# Designing an antibody against a Cytophagaceae tetratricopeptide repeat protein

The largely helical site on this tetratricopeptide repeat protein from Cytophagaceae posed a mixed chemical problem: leucines, isoleucines and tyrosines lay among charged residues. An antibody Fv had to cover the nonpolar surface without burying charges unpaired.

Target: MNRREIILSEIKENPQNPFNYYLLAVEERSSGSITSSIEILYELKLNFPDYHPTYYTLAELLYQSDRNTEATSVAEEGIIKAKDLQLLKVSRELEQLILLND

Starting Fv: VH: QVQLQQSGAELARPGASVKLSCKATGYTLTNSYIQWVKQRPGQGMEWIGAIHLQAGYARYTQKFKGKATLTADKSSSTAFMQLRSLASEDSAVYYCARVGFIFDPNNKLYWGQGTTLTVSS VL: QAVVTQESALTTSPGETVTLTCRSSTGADLKGYFVNWVQEKPDHLFTGLIGGDSNRIPGVPARFSGSLIGDKAALTITGAQTEDEAIYFCALWDIRTAVFGGGTKLTVL

Predicted starting complex, target first:
């Protein structure tokens, strides 16, 4: 089985674990399927809004795809979530991402 | 008891555009995708694409990129599909359906009644 | 991108167990997909049966079960009933998009 198939098998066995969906998005990105990666990350954000790794990776991909307004909106949402979860390092990283793409 | 109510039959000429609707009622739809499927006699079922009613995220099968445009009005819980540059092969019954993605363990699969589109010259 | 193959027709009798199958035309392993099963009755009445390979949709009779067997997805009807006469479609999902099979017409005599 290839890596994508292994990740999908883990999703089938553990459908409530956001990490496996995140791994799928990373795998799609690394294989050049950028649109698929973005769509999976949006699904992850909607279904697991407290899974903070989603926000940075999605915003970064959106910036790289010249979708800057959308990217900033996602990053700002992530900052709010990170602060609510007491993850101040994560919120600073998202703030830096916005500034780097200003 | 979610119901999907589709708009009525359409008759169109080649080259025109048509906009079909699919209204979801009877349930809270905070995390709902509406998919669209084409059925022609003898051609089976073709998946066109899906849209998230709240977020407006749309995705399409490659065949239908440029042919179909999916939009949503979250205030009315209505999904729309616009078909452009109509040709005879676009004559079909079009269904909307709420389908389960693996993110929703309580996902329920509901289908609309279909909208018949006839493209005639 | 894969063509999805189903039996075109099957015949069974009330009380019998029947299995409908679904596979990719390339023979590819279905572990990379999620399989849904949908029932079509006369006048375009569609009802979802199975999602995520084996998860029965709430309200669907227990005689319907979904599984993966080798390189195929299977819909098994244990103790078929006359109202099960219908067309059954499978769909293979890769999270983004889906491909439908051609459908199996099940006759219950």
């Amino acid at each position: 089985m290839n890596r994508r198939e292994i990740i999908l098998s883990e999703i089938k066995e553990n459908p409530q674990n956001p990490f496996n969906y995140y791994l799928l998005a990373v795998e799609e990105r690394s294989s050049g399927s950028i649109t698929s990666s973005i769509e999976i990350l949006y699904e992850l954000k909607l279904n697991f809004p407290d899974y903070h790794p989603t926000y940075y990776t999605l915003a970064e991909l959106l910036y790289q795809s010249d979708r800057n307004t959308e990217a900033t909106s996602v990053a700002e949402e992530g900052i709010i979530k990170a602060k609510d979860l007491q993850l101040l390092k994560v919120s600073r990283e998202l703030e830096q991402l916005i500034l780097l793409n200003d | 008891q979610v119901q999907l109510q589709q708009s009525g039959a359409e008759l169109a000429r080649p080259g025109a555009s048509v906009k079909l609707s699919c209204k979801a009622t009877g349930y809270t739809l905070t995390n709902s995708y509406i998919q669209w499927v084409k059925q022609r006699p003898g051609q089976g079922m073709e998946w066109i694409g899906a849209i998230h009613l709240q977020a407006g995220y749309a995705r399409y099968t490659q065949k239908f990129k440029g042919k179909a445009t999916l939009t949503a009005d979250k205030s009315s819980s209505t999904a729309f599909m616009q078909l452009r540059s109509l040709a005879s092969e676009d004559s079909a019954v079009y269904y909307c359906a709420r389908v389960g993605f693996i993110f929703d363990p309580n996902n329920k699969l509901y289908w609309g009644q279909g909208t018949t589109l006839t493209v005639s010259s | 991108q894969a063509v999805v193959t189903q039996e075109s027709a099957l015949t069974t009798s009330p009380g019998e167990t029947v299995t409908l199958t679904c596979r990719s035309s390339t023979g590819a392993d279905l572990k990379g997909y999620f399989v849904n099963w949908v029932q079509e009755k006369p006048d375009h009445l569609f009802t979802g049966l199975i999602g995520g390979d084996s998860n029965r949709i709430p309200g669907v009779p227990a005689r319907f079960s979904g599984s993966l067997i080798g390189d195929k997805a299977a819909l098994t009807i244990t103790g078929a009933q006359t109202e099960d006469e219908a067309i059954y479609f499978c769909a293979l999902w890769d999270i983004r998009t889906a491909v439908f099979g051609g459908g199996t017409k099940l006759t219950v005599l």

All structures and binding effects here were computed and would need experimental confirmation. Residues are numbered sequentially along each chain, not by an antibody convention.

## 1. Heavy-chain position 59

With glycine in place of heavy-chain Arg59, predicted affinity came out behind the running best, then the starting design. The arginine had lain against target Glu39 and formed a salt bridge with Glu43. The variant could not be reliably placed, plausibly because glycine left this acidic patch without a partner.

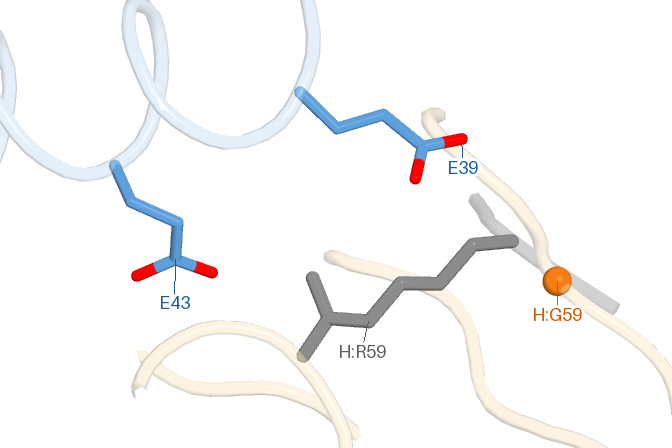
Glycine (new side chains are orange) in place of heavy-chain Arg59 (old ones are gray), overlaid on the earlier pose near target Glu39 and Glu43 (blue). The close-ups each come from a single predicted structure, whose polar contacts are dashed; the text goes by what most predictions agree on, which may be fewer bonds.

## 2. Light-chain positions 34 and 94

Glycine in place of light-chain Phe34, with tyrosine in place of Asp94, lowered predicted affinity relative to the running best. Phe34 had covered target Leu8, Ile11 and Lys12, while Asp94 made a backbone hydrogen bond with target Arg4. No dependable pose emerged, and either substitution could have been responsible.

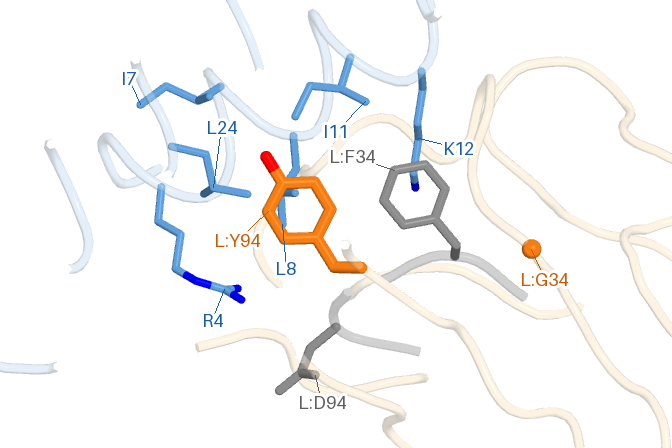
Light-chain glycine 34 and tyrosine 94, overlaid on the earlier pose near target Arg4, Leu8, Ile11 and Lys12.

## 3. Light-chain position 94

With glutamine in place of light-chain Asp94, the binder was predicted to underperform the running best. Its placement was uncertain. A backbone hydrogen bond need not depend on the side chain, so the aspartate may have helped through loop shape or attraction to target Arg4.

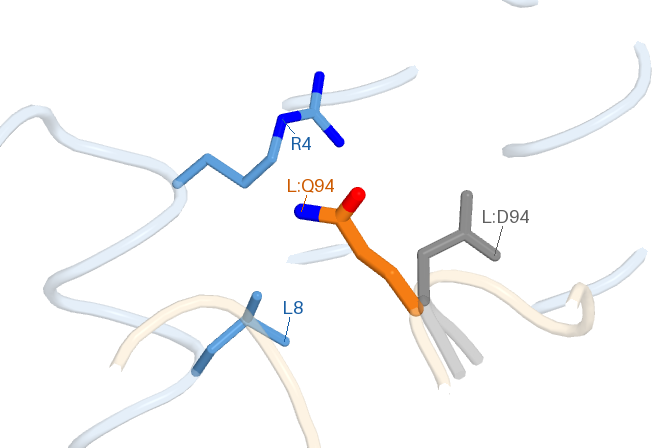
Glutamine in place of light-chain Asp94, near target Arg4 and Leu8.

## 4. Light-chain position 32

Compared with the running best, the binder carrying tyrosine in place of light-chain Gly32 showed a computed loss of affinity. The glycine had only grazed target Arg4, Glu5 and Leu8. The variant found no reliable pose; a ring may have crowded that helix or strained the loop.

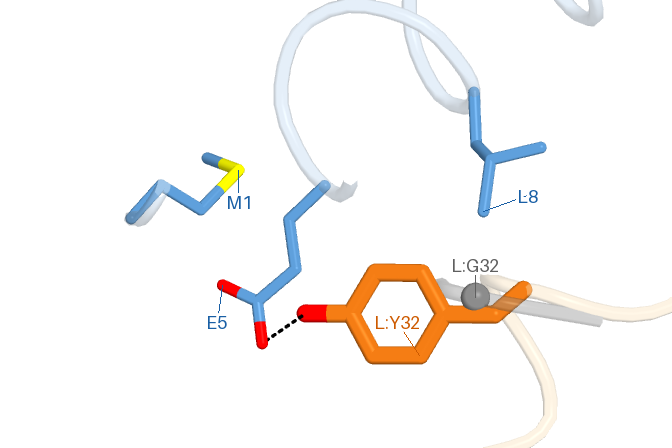
Tyrosine in place of light-chain Gly32, near target Met1, Glu5 and Leu8.

## 5. Light-chain position 29

Tryptophan in place of light-chain Asp29 loosened the binder's predicted grip. The aspartate had no persistent target contact and the variant's pose was unresolved, so contacts did not explain the loss.

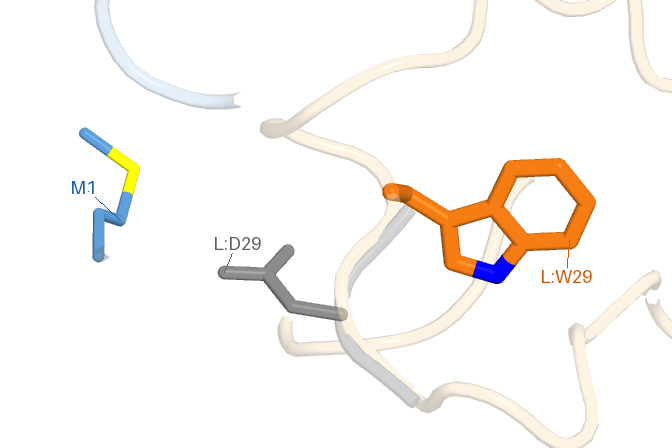
Tryptophan in place of light-chain Asp29, overlaid on the earlier pose near target Met1.

## 6. Light-chain positions 53 and 94

With alanine in place of light-chain Asp53 and glycine in place of Asp94, modelled binding fell short of the running best. Asp53 had rested against target Lys12 in a salt bridge, which alanine cannot form. With the pose uncertain and Asp94 also replaced, that bridge's contribution remained unknown.

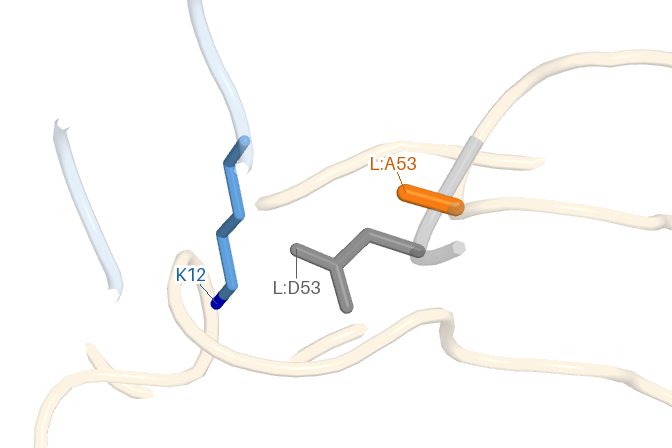
Alanine in place of light-chain Asp53, overlaid on the earlier pose near target Lys12.

## 7. Heavy-chain position 103

With tryptophan in place of heavy-chain Phe103, predicted affinity came out about even with the running best. Phenylalanine had packed against target Tyr21; tryptophan merely brushed Pro15, Gln16 and Tyr21, and light-chain Ile95 lost touch with target Leu8. The larger ring offered no evident benefit and was not kept.

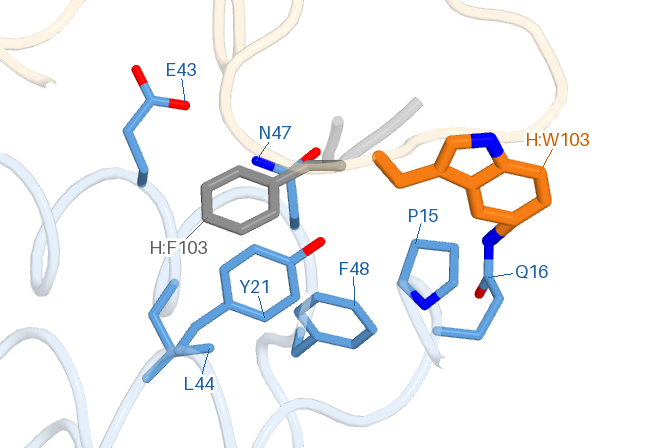
Tryptophan in place of heavy-chain Phe103, with target residues including Pro15, Gln16 and Tyr21.

## 8. Heavy-chain position 57 and light-chain position 95

Phenylalanine in place of heavy-chain Tyr57, with methionine in place of light-chain Ile95, raised predicted affinity over the running best. The ring at 57 kept target Tyr42 and added Glu39, against which heavy-chain Arg59 no longer packed. Methionine retained target Leu8 and Leu24 but lost Ile40, and light-chain Asp29 came near the like-charged target Glu5. Both substitutions were carried forward, their separate effects unresolved.

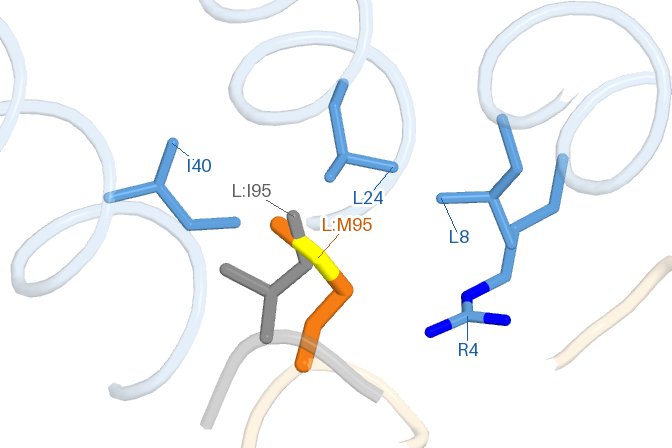
Methionine in place of light-chain Ile95, near target Arg4, Leu8, Leu24 and Ile40.

## 9. Light-chain positions 29 and 30

With tyrosine in place of light-chain Asp29 and threonine in place of Leu30, the binder was predicted to underperform the running best. Asp29 had sat near target Glu5, and Leu30 had skimmed Lys12. Removing a likely repulsion might have helped, but the variant lacked a trustworthy pose and the cause stayed unclear.

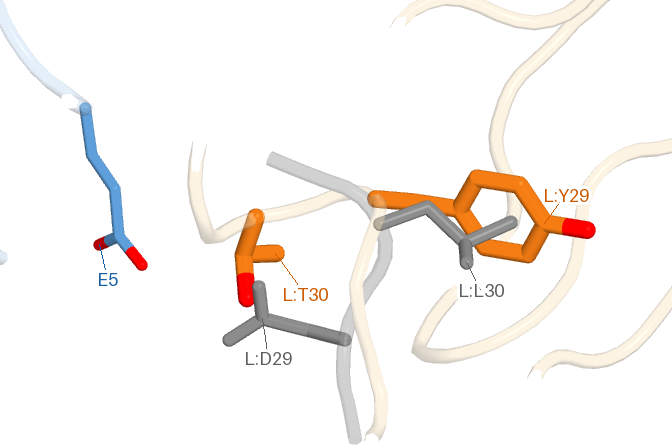
Light-chain tyrosine 29 and threonine 30, overlaid on the earlier pose near target Glu5.

## 10. Light-chain position 95

The binder carrying isoleucine in place of light-chain Met95 showed a computed gain in affinity and became the running best. Methionine had touched target Leu8 and Leu24; isoleucine met Arg4, Leu24 and Ile40, while light-chain Lys31 gained target Glu5. The stiffer, branched side chain probably fitted better between the helices. This reversion left heavy-chain Phe57 as the only difference from the start, isolating its predicted benefit.

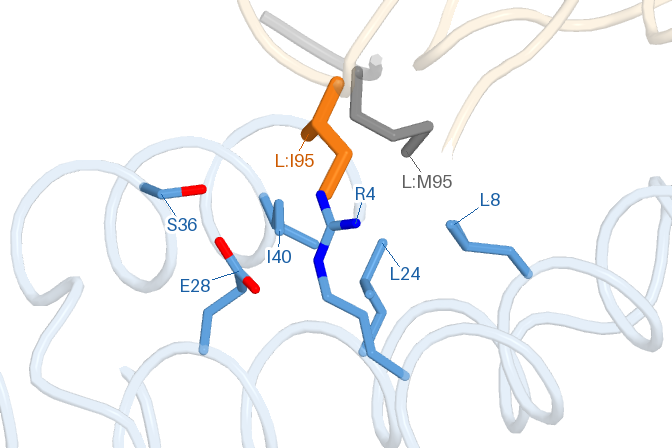
Isoleucine in place of light-chain Met95, with target residues including Arg4, Leu24 and Ile40.

## 11. Light-chain position 34

Aspartate in place of light-chain Phe34 greatly loosened the predicted grip. The ring had covered target Leu8, Ile11 and Lys12, whereas aspartate held no lasting contact. Light-chain Asp53 also stopped packing against Lys12, and gains elsewhere, including a salt bridge from light-chain Asp94 to target Arg4, did not compensate. This patch apparently needed nonpolar cover more than another acid near its lysine.

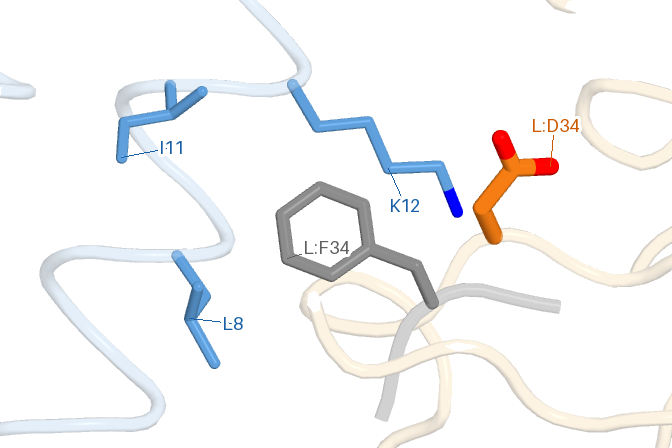
Aspartate in place of light-chain Phe34, near target Leu8, Ile11 and Lys12.

## 12. Heavy-chain position 55

With leucine in place of heavy-chain Ala55, modelled binding far outperformed the running best. Alanine had made no stable contact; leucine reached target Tyr42, Glu43 and Leu46, probably burying nonpolar surface that had gone unused. Heavy-chain Phe103 gained target Ile40, although heavy-chain Phe101 left Glu43 and light-chain Gly32 lost a backbone hydrogen bond to Arg4. The leucine was carried forward.

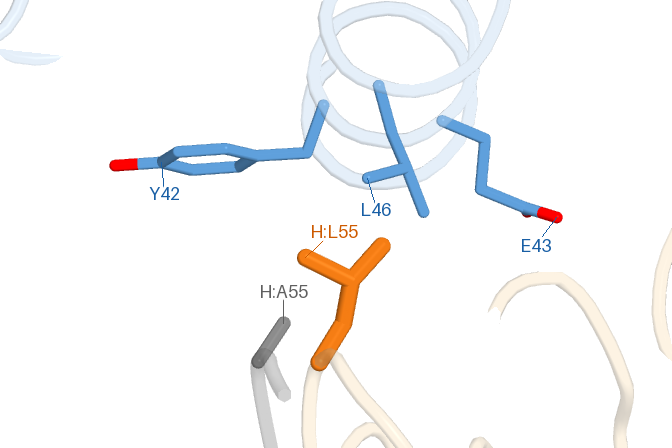
Leucine in place of heavy-chain Ala55, near target Tyr42, Glu43 and Leu46.

## 13. Heavy-chain position 107

With alanine in place of heavy-chain Asn107, predicted affinity came out roughly level with the running best. Neither residue consistently touched the target. Heavy-chain His52 left target Glu43, and light-chain Asp29 no longer sat near Glu5, with little net effect. Asn107 stayed.

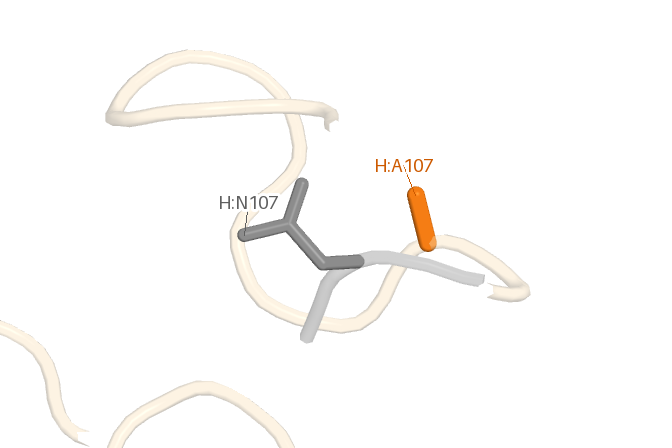
Alanine in place of heavy-chain Asn107, with no target residue close enough to draw.

## 14. Heavy-chain positions 57 and 105

Tryptophan in place of heavy-chain Phe57, with glutamate in place of Pro105, sharply lowered predicted affinity relative to the running best. Tryptophan kept target Glu39 and Tyr42, but glutamate gave up proline's contact with target Pro15 and only brushed Gln16. Target Glu43 lost its hydrogen bond from heavy-chain Tyr33, its salt bridge from Arg59 and its packing against Leu55. That disruption probably mattered, though either substitution could have caused it.

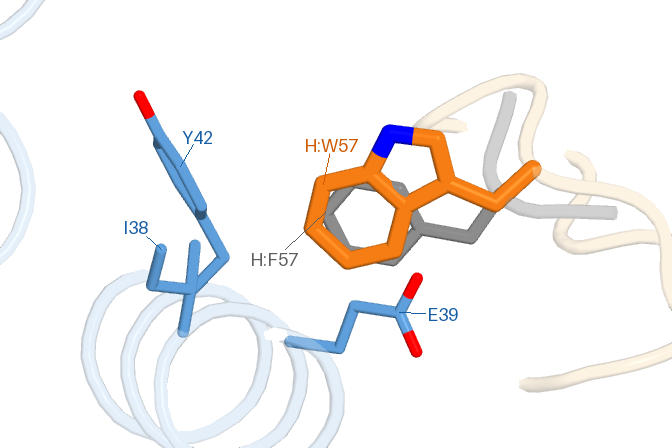
Tryptophan in place of heavy-chain Phe57, near target Ile38, Glu39 and Tyr42.

## 15. Heavy-chain position 31

With tyrosine in place of heavy-chain Asn31, the binder was predicted to underperform the running best by a wide margin. A hydrogen bond to target Asn47 gave way to packing against Leu46. Heavy-chain Phe103 and light-chain Ile95 both lost target Ile40, and Ile95 traded Glu28 for Leu8, suggesting that the bulky ring shifted the wider interface.

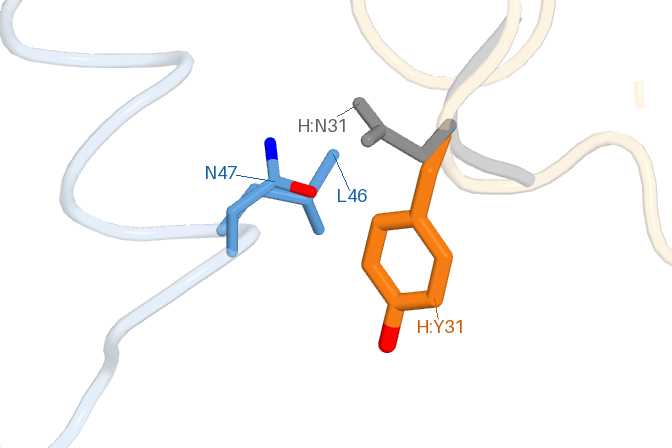
Tyrosine in place of heavy-chain Asn31, near target Leu46 and Asn47.

## 16. Heavy-chain position 101

Compared with the running best, the binder carrying tryptophan in place of heavy-chain Phe101 showed essentially no change in computed affinity. Neither ring steadily engaged the target, which probably explained the indifference. Phe101 was retained.

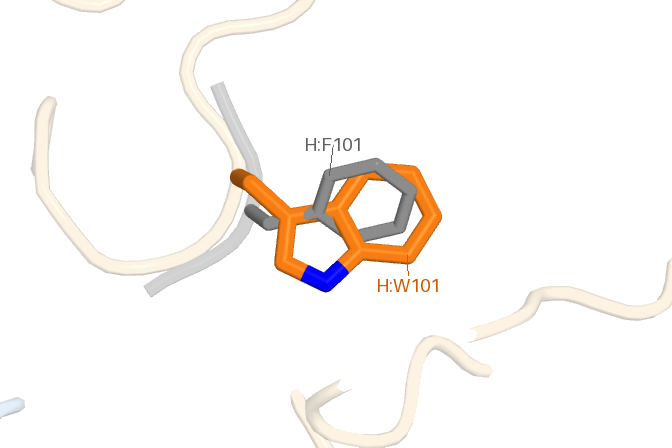
Tryptophan in place of heavy-chain Phe101, with no target residue close enough to draw.

## 17. Heavy-chain position 55 and light-chain position 96

Tyrosine in place of heavy-chain Leu55, with lysine in place of light-chain Arg96, greatly loosened the predicted grip. Tyrosine kept target Tyr42 and Leu46 and hydrogen-bonded to the Tyr42 backbone, but lost Glu43. Arginine had touched target Ser36 and paired with Glu39; lysine instead paired with Glu28 and hydrogen-bonded to Ser33. Heavy-chain Tyr33 and Arg59 again lost their bonds to Glu43, which probably outweighed the new contacts. Neither substitution could be singled out.

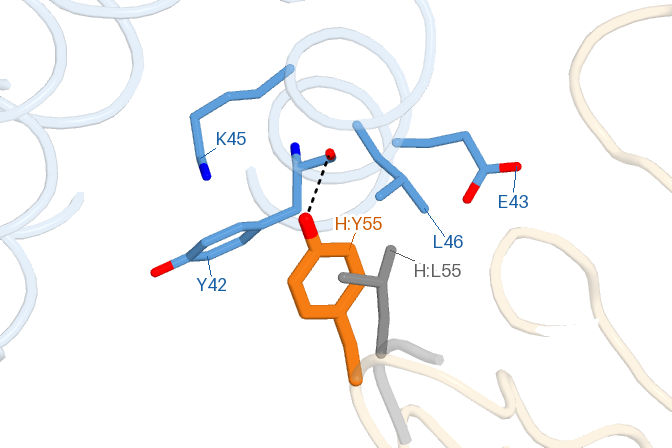
Tyrosine in place of heavy-chain Leu55, near target Tyr42, Glu43, Lys45 and Leu46.

## The best design and what the target wants

The best design was variant 12, carrying leucine in place of heavy-chain Ala55 and phenylalanine in place of heavy-chain Tyr57. Its interface was confidently modelled, and its predicted affinity far exceeded the start's.

Final Fv: VH: QVQLQQSGAELARPGASVKLSCKATGYTLTNSYIQWVKQRPGQGMEWIGAIHLQLGFARYTQKFKGKATLTADKSSSTAFMQLRSLASEDSAVYYCARVGFIFDPNNKLYWGQGTTLTVSS VL: QAVVTQESALTTSPGETVTLTCRSSTGADLKGYFVNWVQEKPDHLFTGLIGGDSNRIPGVPARFSGSLIGDKAALTITGAQTEDEAIYFCALWDIRTAVFGGGTKLTVL

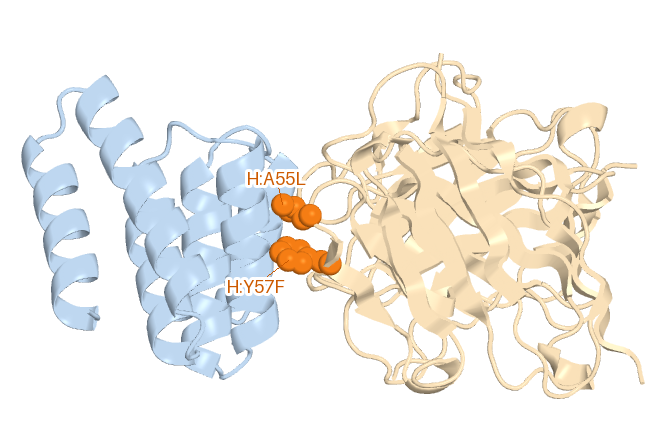
The final complex, with the target pale blue, the binder pale orange and side chains that differ from the start as orange spheres.

On the heavy chain, the predictions favored nonpolar cover for target Tyr42 and Leu46, from leucine at 55 and phenylalanine at 57. They also favored polar partners alongside: Arg59 for target Glu39 and Glu43, the Tyr33 hydroxyl for Glu43, and the small amide of Asn31 for Asn47. Phe103 spanned target Tyr21, Ile40 and Leu44, and enlarging it had brought no predicted gain.

On the light chain, they favored branched Ile95 against target Leu24 and Ile40, an aromatic ring at 34 beside Lys12, and aspartate at 94 near Arg4. The salt bridges from Asp53 to target Lys12 and Arg96 to Glu39 looked worth preserving, though neither was tested alone.

The predictions argued against bulky rings at light-chain 29 and 32 or heavy-chain 31, an acid at light-chain 34, and any change that stripped target Glu43 of its partners.